Q: The target is UPF0102 protein HMPREF0044_1177 from Gleimia: MSSNKQRVGKLGEDLAAEYLESLGWKILERNVTYKGAEIDIIALEDDVVVFVEVRTRTTDDWGSALESLTPKKLASLRSGVVRWLLNQDEYCKARIDMVTVKLNHGKATLTLYRSIG

The starting antibody Fv, with heavy (HC) and light (LC) chains each numbered sequentially, is: VH: QVQLQQPGAELVKPGTSMKLSCKASGYDITDYPMHWVKQRPGQGLEWIGMIYEQFRYIKYNENFKSKATLTVDKSSSTAYMQFSSLTSEDSAVYYCVRLHQGEPGGPGVRSYWGQGTTLTVSS VL: DIVLTQSPASLAVSLGQRATISCRASESLEEGGKSHLHWYQQKPGQPPKLLIFRASRLASGIPVRFSGSGSRTDFTLTINPVEADDVATYYCHQTVEAPYTFGSGTKLEIK

Here is the predicted structure of the unmutated complex.
């Protein structure tokens, strides 16, 4: 994995977090890792904990960020989500969302897809 | 108030399949994982597995993976454990459980257990 | 699988005295800064009842004479003072990693 891909992914995640905050959401945690699963952003919208998958594309990536979310990836994400929820002291209303980040000539376009899984 | 209702007893013949039920009331059954626990007479507790319907997540104890299938029917607020090909080794009390977690503004930490179903597998 | 070893297997204690039950895990039960070890009481013909959550937190409605301590792999349930209503079997239970195993149990009797 090149360091440029890591920098682009980190930039996309930073922008997603800022975007979610601009919607009034509170960022609780980022980059939570379990064996076989990683959660990019955990946020709070009102009383709902939202697990956010962040997908970043540049102008050199012609594929849709949404299309890269496979059934296998979603199952892995769900596994991590359940593990996080089971570690909490209190019941949490929860859902899984996705933010796509398209980077194009110094411009970022962010799209929120609610309740993907 | 949270309640888990199970039939008290089931008597079945070896080699049959059957489905044990656990009806939840007082909450949305999809919002919490439902666990299943086996207890043979005079013995300890064995965790069978869990189902977290909201996230379509099911986890089994490997020892029960070929024996039991967990499902949830949201419309009837009922969790099920279906057995395949019963033997006398399956005779036990089976509990459905909503394991410990607190609720915001509600009572402190507790777990909710069904009364248990006594399954007897005999000819 | 995480094995939970309880000791003793049975225990006879006089009313008003202290009972101490040990649970040792084959692996650490720490995750997210929390000890995922719980204690249950079970009386004959009844389902288990939660006493202690995450090593040391008293469950709802449980008398303060029950307490728990420990971390990582070594945990203790203490009943002080023991009352007649405490005759039961006690189990430790871990929820750090599936399968979510139980200890083999400790029967408490009154001397």
């Amino acid at each position: 994995m090149s360091s440029n891909k890591q920098r682009v992914g980190k930039l996309g995640e930073d922008l997603a977090a800022e975007y979610l905050e601009s919607l009034g959401w509170k960022i609780l945690e980022r980059n939570v890792t379990y064996k076989g699963a990683e959660i990019d952003i955990i946020a709070l919208e009102d009383d709902v904990v939202v697990f956010v998958e962040v997908r970043t594309r540049t102008t050199d990536d012609w594929g849709s960020a949404l299309e890269s979310l496979t059934p296998k990836k979603l199952a892995s994400l769900r596994s991590g989500v359940v593990r996080w929820l089971l570690n909490q002291d209190e019941y949490c209303k929860a859902r899984i969302d996705m933010v796509t980040v398209k980077l194009n000539h110094g411009k970022a376009t962010l799209t929120l897809y609610r309740s993907i899984g | 108030q949270v309640q888990l209702q199970q039939p008290g007893a089931e008597l079945v013949k070896p080699g049959t399949s059957m489905k044990l039920s656990c009806k939840a009331s007082g909450y949305d059954i999809t919002d919490y994982p439902m666990h299943w626990v086996k207890q043979r007479p005079g013995q300890g507790l064995e965790w069978i597995g869990m189902i977290y319907e909201q996230f379509r997540y099911i986890k089994y104890n490997e020892n029960f993976k070929s024996k039991a299938t967990l499902t949830v029917d949201k419309s009837s607020s009922t969790a099920y454990m279906q057995f395949s090909s019963l033997t006398s080794e399956d005779s036990a009390v089976y509990y459905c459980v909503r394991l410990h977690q607190g609720e915001p503004g509600g009572p402190g930490v507790r777990s909710y257990w069904g009364q248990g179903t006594t399954l007897t597998v005999s000819s | 699988d995480i094995v939970l070893t309880q000791s003793p297997a049975s225990l006879a204690v006089s009313l008003g005295q202290r009972a101490t039950i040990s649970c040792r895990a084959s692996e650490s039960l720490e995750e997210g800064g929390k000890s995922h070890l719980h204690w249950y009481q079970q009386k004959p013909g009844q389902p288990p009842k939660l006493l202690i959550f995450r090593a040391s937190r008293l469950a709802s409605g449980i008398p303060v004479r029950f307490s728990g301590s420990g971390s990582r792999t070594d945990f203790t349930l203490t009943i002080n003072p023991v009352e007649a209503d405490d005759v039961a079997t006690y189990y430790c239970h871990q929820t750090v990693e599936a399968p979510y195993t139980f200890g083999s149990g400790t029967k408490l009797e009154i001397k």

A: All structures and outcomes here are computed predictions, plausible but unconfirmed by measurement.

Q: HC Tyr57 rests against target Ser79 and Val82. True or false: with HC Tyr57Phe, predicted binding falls below that of the starting design.

A: False; it is predicted to bind about as well. Phenylalanine keeps both contacts, so the hydroxyl seems dispensable. The starting design remains the incumbent.

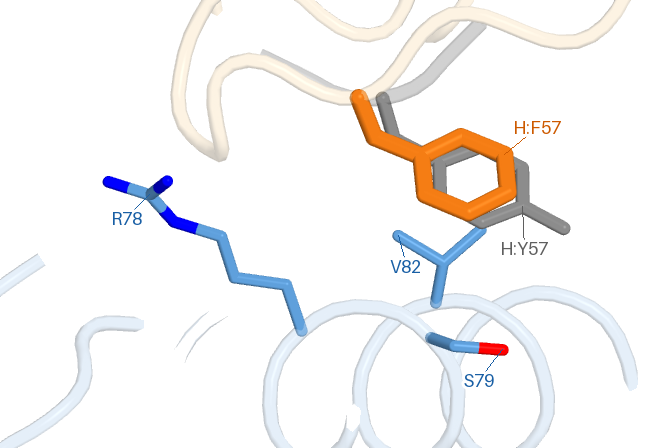
HC Tyr57Phe beside target Arg78, Ser79 and Val82, with the old side chain gray, the new one orange and target residues blue. Only one of the repeated predictions is pictured each time, with dashes for its possible hydrogen bonds; the discussion ignores those that don't recur across predictions.

Q: HC Leu99 has no lasting target contact. Does the HC Leu99Gln candidate bind less well than the incumbent?

A: No, it is predicted to bind better and becomes the incumbent. Glutamine makes no lasting contact either. Elsewhere, HC Pro104 now meets target Tyr91, and LC Arg54 loses a hydrogen bond to the target's Gln88 backbone. The contacts do not clearly explain the gain.

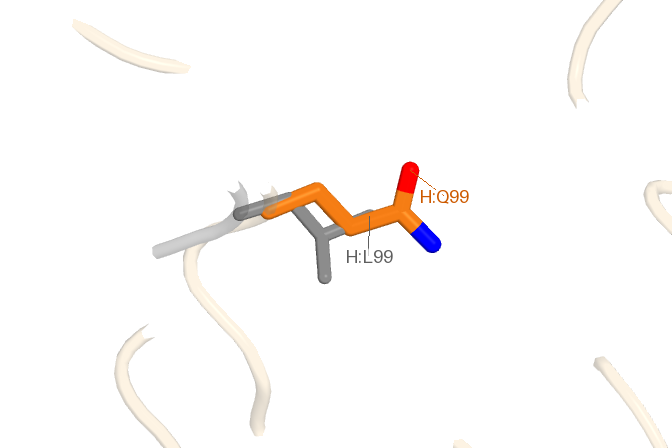
HC Leu99Gln, with no target residue near enough to draw.

Q: Consider HC Phe55Leu + LC Gly32Ser. The phenylalanine lies against target Val81, Val82, Leu85, Ala94 and Ile96; the glycine grazes target Asn87. Does the pair raise, lower or preserve binding?

A: It lowers predicted binding. Of that hydrophobic patch, leucine keeps only Ile96, while serine still just brushes Asn87. Lost packing is the likely cause, though the mutations are not separated.

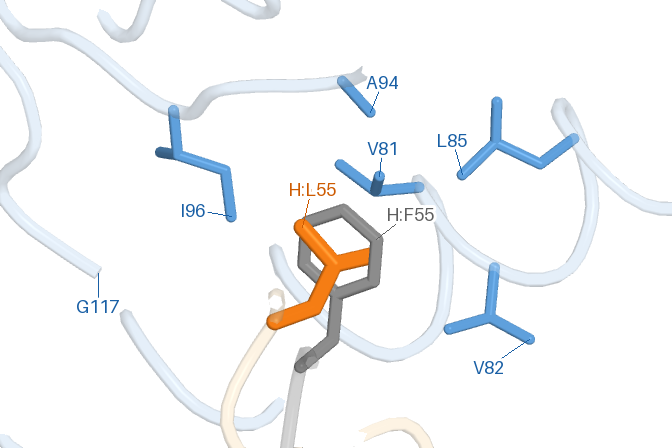
HC Phe55Leu among target Val81, Val82, Leu85, Ala94 and Ile96.

Q: HC Met50 touches target Leu86, and HC Gln54 hydrogen-bonds to the target's Ala94 backbone. True or false: HC Met50Trp + HC Gln54Val weakens binding.

A: True, predicted binding is far weaker. Tryptophan reaches target Val82 and Leu86, but valine cannot make the hydrogen bond, and HC Phe55 loses target Val82 and Leu85. Crowding, the missing bond or both may be responsible.

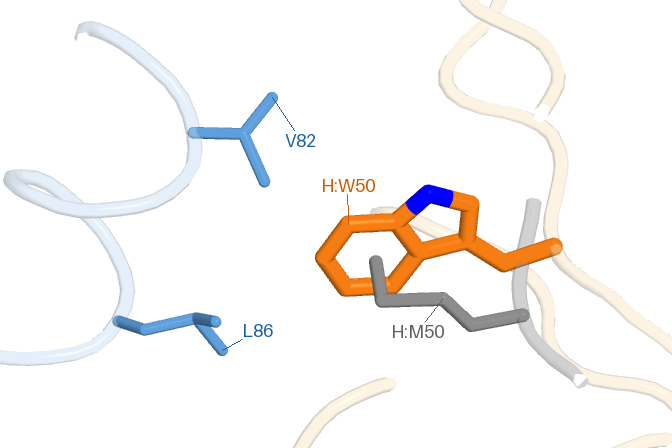
HC Met50Trp beside target Val82 and Leu86.

Q: HC Tyr32 contacts target Tyr91, and HC Phe55 covers the hydrophobic patch. Does HC Tyr32Phe + HC Phe55Gly bind less well than the incumbent?

A: Yes, far less well in the prediction. HC Phe32 keeps its contact, but glycine retains only a backbone hydrogen bond to target Arg78. Uncovering the patch probably explains the drop.

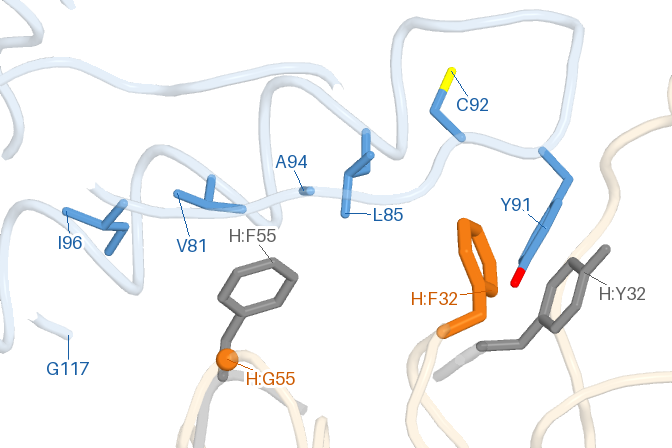
HC Tyr32Phe + HC Phe55Gly with target Val81, Leu85, Tyr91, Ala94 and Ile96.

Q: Consider HC Asp31Ser, replacing a residue that touches and hydrogen-bonds to target Tyr91. Does binding rise, fall or hold?

A: It is predicted to hold, and the incumbent stays. Serine only skims Tyr91, suggesting that the hydrogen bond adds little.

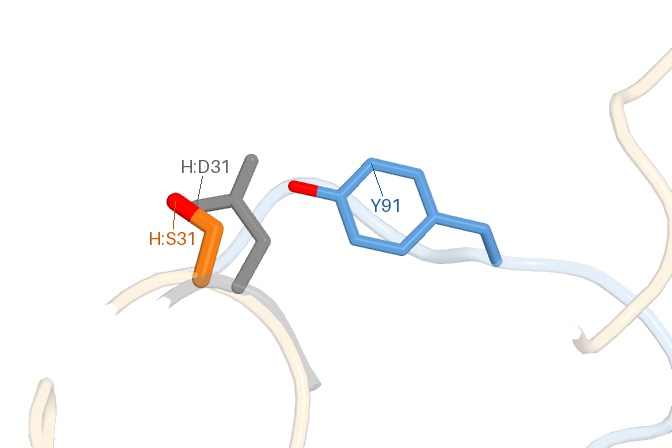
HC Asp31Ser beside target Tyr91.

Q: HC Tyr32 meets target Tyr91, while HC Tyr52 meets target Val82 and Leu85. True or false: HC Tyr32His + HC Tyr52Pro no longer binds as well as the incumbent.

A: True, it is expected to bind far less well. Histidine keeps Tyr91, but proline loses Leu85, and LC Arg54 loses its bond to the target's Leu86 backbone. Proline removes an aromatic surface and may distort the loop, although histidine could also contribute.

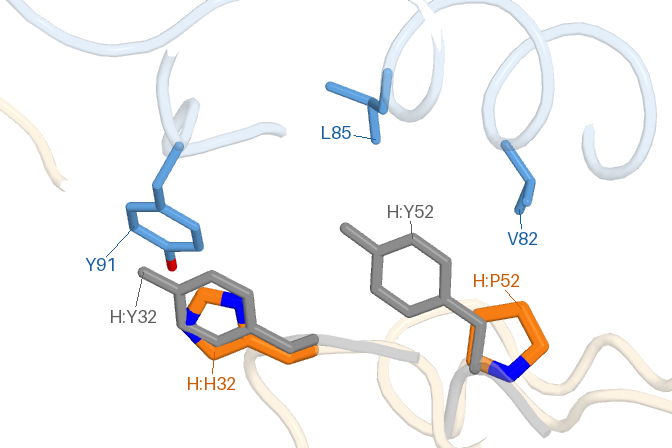
HC Tyr32His + HC Tyr52Pro with target Val82, Leu85 and Tyr91.

Q: LC Glu31 touches target Tyr34 and forms a salt bridge with target Arg83; LC Lys34 hydrogen-bonds to the target's Asn87 backbone. Does LC Glu31Lys + LC Lys34Leu bind less well?

A: Yes, modelled binding is weaker. The new lysine puts a positive charge near Arg83, leucine cannot make the hydrogen bond, and LC His36 lets go of target Asn87. Both mutations plausibly disturb this polar region.

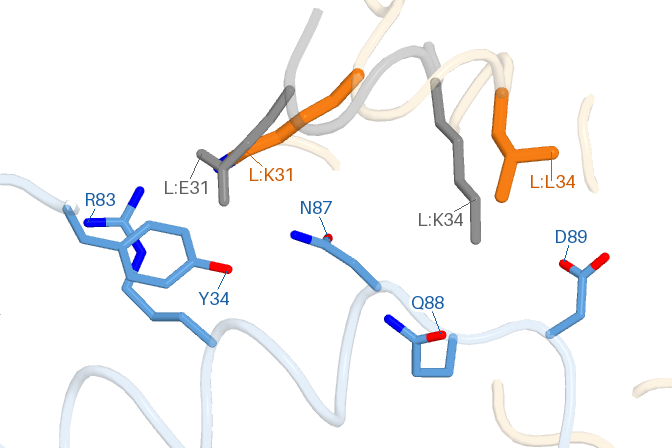
LC Glu31Lys + LC Lys34Leu with target Tyr34, Arg83, Asn87 and Asp89.

Q: Consider HC Arg56Leu + LC Glu31Lys. The arginine lies against the similarly charged target Arg78, and the glutamate pairs with target Arg83. Is binding raised, lowered or preserved?

A: Lowered, in the prediction. Leucine keeps the Arg78 contact without the repulsion, but lysine only grazes target Asn87. The lost salt bridge probably outweighs any relief.

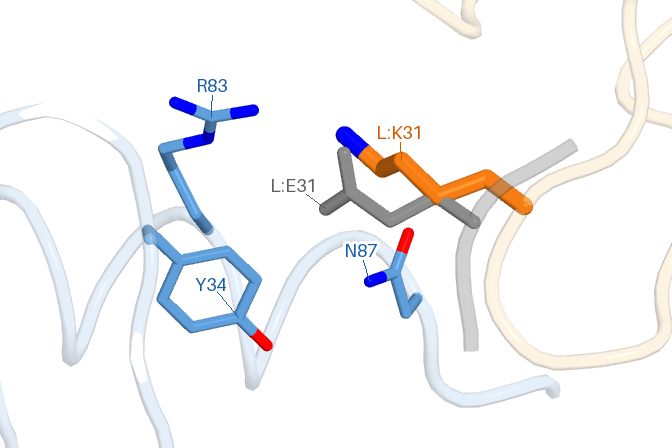
LC Glu31Lys with target Tyr34, Arg83 and Asn87.

Q: HC Pro33 brushes target Leu86, and HC Gly102 makes backbone-to-backbone hydrogen bonds with target Asp89 and Tyr91. True or false: HC Pro33Ala + HC Gly102Ser weakens binding.

A: False; predicted binding improves, and both mutations join the incumbent. Alanine still brushes Leu86, while serine keeps both bonds and adds one to the Asp89 backbone. HC Tyr52 and HC Gln99 also reach target Leu86, though hydrogen bonds from HC Asp31 and LC His36 disappear. Either mutation could be improving the fit.

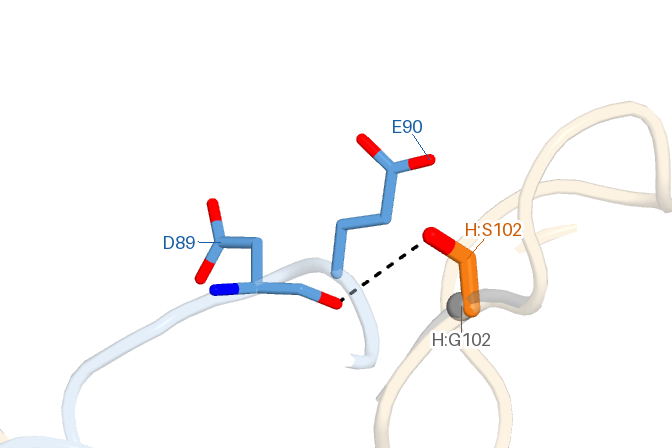
HC Gly102Ser beside target Asp89 and Glu90.

Q: HC Asp31 touches target Tyr91; HC Gln101 touches target Asp89 and hydrogen-bonds to the target backbone at Leu85 and Gln88. Does HC Asp31Ser + HC Gln101Tyr bind less well?

A: No, it is predicted to bind better, and both are carried forward. Serine keeps the Tyr91 contact. Tyrosine keeps the Leu85 bond and lies against target Gln88, Glu90 and Tyr91, although HC Ser102 loses its bond to that last residue. Since HC Asp31Ser alone was neutral earlier, the ring's broader packing probably supplies the gain.

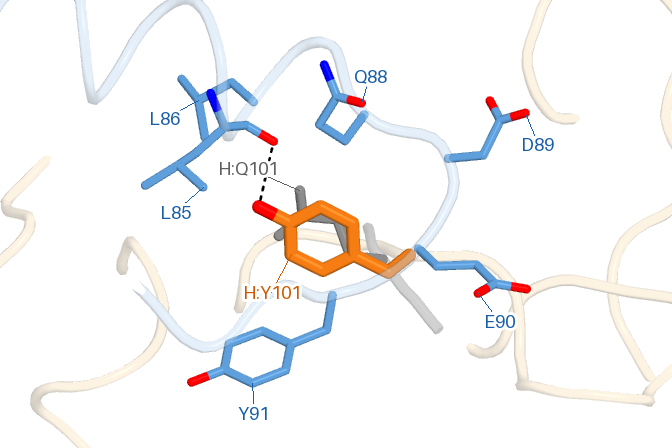
HC Gln101Tyr with target Leu85, Gln88, Asp89, Glu90 and Tyr91.

Q: Consider HC Arg56Leu + LC Lys34Arg. The arginine being replaced meets target Arg78; the lysine bonds to the target's Asn87 backbone and pairs with its Asp89. Does binding rise, fall or hold?

A: Modelled binding holds, leaving the incumbent in place. Leucine retains the Arg78 contact, and LC Arg34 keeps the salt bridge without the Asn87 bond. This points to LC Glu31Lys as the likelier problem in the earlier HC Arg56Leu candidate.

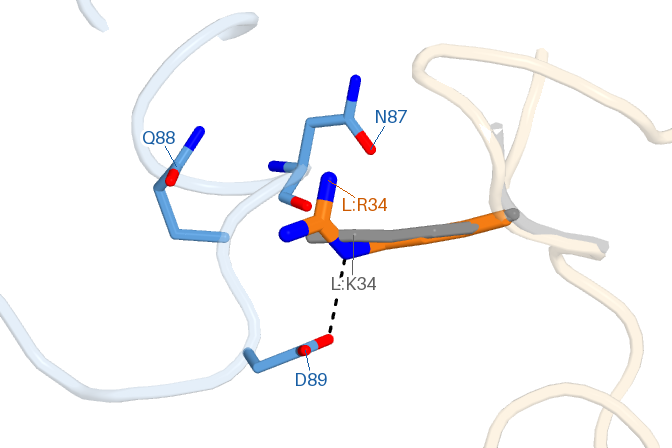
LC Lys34Arg with target Asn87, Gln88 and Asp89.

Q: HC Tyr57 touches target Ser79 and Val82, and HC Ser102 bonds to the target's Asp89 backbone. True or false: HC Tyr57Phe + HC Ser102Gly weakens binding.

A: False; expected binding is about the same, and the incumbent stays. Phenylalanine keeps both contacts, and glycine keeps the backbone-to-backbone bond. The serine's extra bond therefore seems unnecessary here.

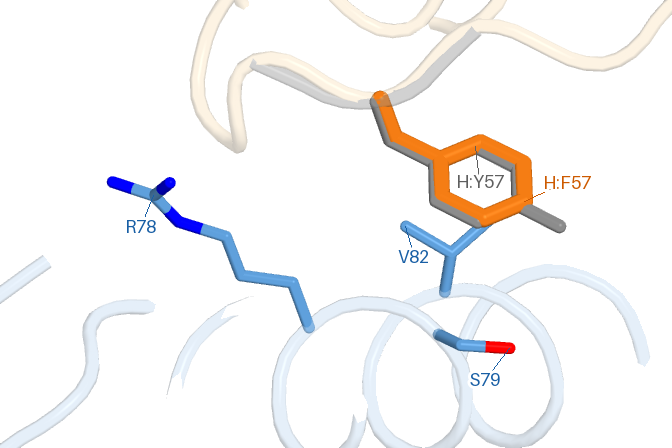
HC Tyr57Phe with target Arg78, Ser79 and Val82.

Q: HC Ser102 bonds to target Asp89 through both backbone and side chain. Does the HC Ser102Thr candidate bind less well?

A: No, about equally well by prediction, so serine stays. Threonine also carries a hydroxyl and preserves both bonds, and its added methyl appears to fit.

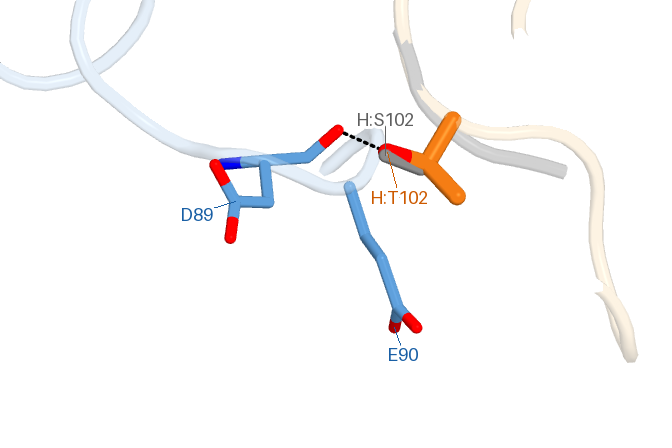
HC Ser102Thr beside target Asp89 and Glu90.

Q: Consider HC Phe55Ile + LC Glu31Lys. The phenylalanine covers the hydrophobic patch; the glutamate pairs with target Arg83 and hydrogen-bonds to target Asn87. Is binding raised, lowered or preserved?

A: Predicted binding is greatly lowered. Isoleucine reaches much of the patch but misses target Ile96, while lysine loses both polar links and sits near the positive Arg83. Poorer shape and charge matching probably combine.

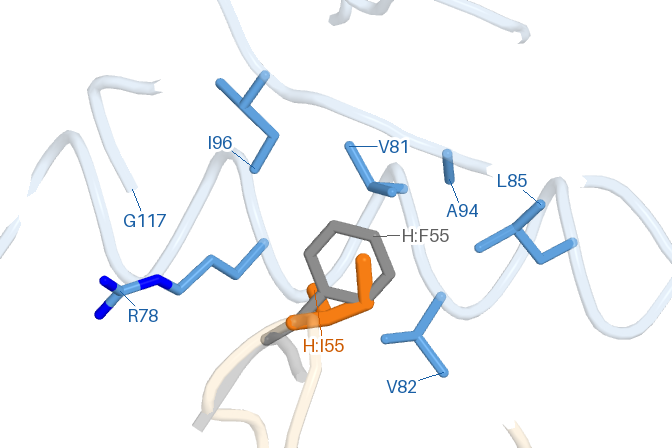
HC Phe55Ile among target Arg78, Val81, Val82, Leu85, Ala94 and Ile96.

Q: True or false: HC Phe55Ser alone, replacing the ring on that same patch, weakens binding.

A: True, it is predicted to bind far less well. The complex cannot be modelled with confidence, so its contacts are unknown. A small polar side chain presumably cannot replace the ring's hydrophobic surface.

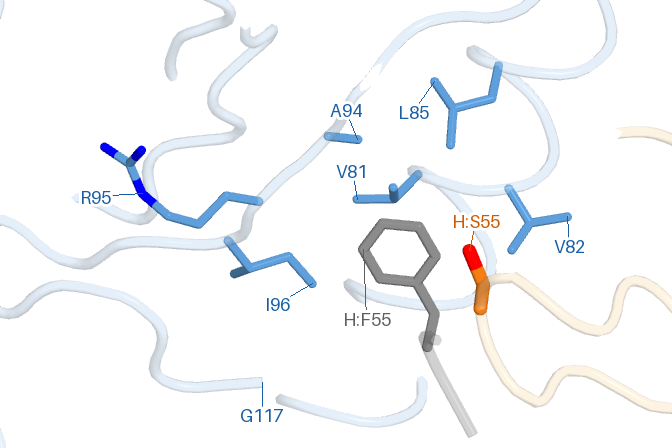
HC Phe55Ser with target Val81, Val82, Leu85, Ala94 and Ile96.

Q: HC Tyr57 rests on target Ser79 and Val82. Does HC Tyr57Thr bind less well than the incumbent?

A: No, predicted binding is similar, and the incumbent stays. Threonine keeps only Val82, suggesting that this position needs no ring.

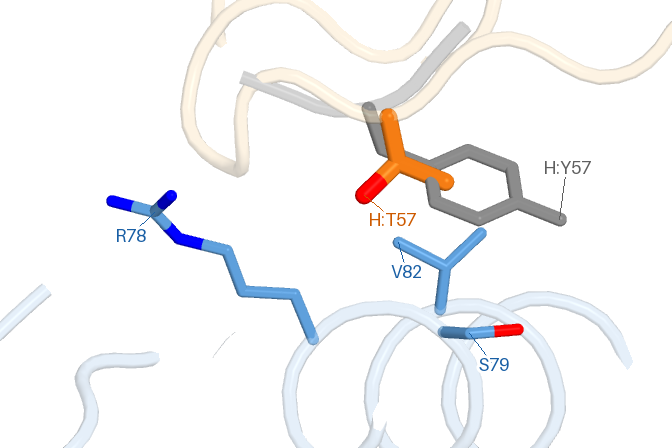
HC Tyr57Thr with target Arg78, Ser79 and Val82.

Q: Which design is best overall?

A: The one carrying HC Asp31Ser + HC Pro33Ala + HC Leu99Gln + HC Gln101Tyr + HC Gly102Ser. It is predicted to bind far better than the start, with a confidently modelled interface: VH: QVQLQQPGAELVKPGTSMKLSCKASGYDITSYAMHWVKQRPGQGLEWIGMIYEQFRYIKYNENFKSKATLTVDKSSSTAYMQFSSLTSEDSAVYYCVRQHYSEPGGPGVRSYWGQGTTLTVSS VL: DIVLTQSPASLAVSLGQRATISCRASESLEEGGKSHLHWYQQKPGQPPKLLIFRASRLASGIPVRFSGSGSRTDFTLTINPVEADDVATYYCHQTVEAPYTFGSGTKLEIK

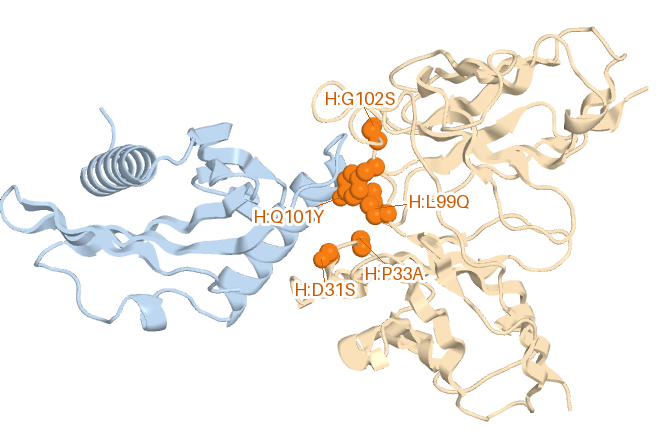
The final complex, with the target pale blue, the binder pale orange and the changed side chains as orange spheres.

Q: What does this target want from a binder?

A: The predictions favor HC Phe55 on the target patch of Val81, Val82, Leu85, Ala94 and Ile96. They also favor keeping HC Met50 and HC Tyr52 for packing and HC Gln54 for hydrogen bonding, though that evidence comes from paired mutations. In the third HC loop, they favor HC Gln99 and the aromatic HC Tyr101 against target Gln88, Glu90 and Tyr91.

On the LC, they favor complementary charges: LC Glu31 opposite target Arg83, and LC Lys34, LC Arg54 and LC Arg57 around target Asp89. HC positions 31, 56, 57 and 102 appear tolerant of the substitutions tried. The predictions argue against replacing the HC Phe55 ring and, less directly, against lysine at LC 31, proline at HC 52, and tryptophan at HC 50 together with valine at HC 54.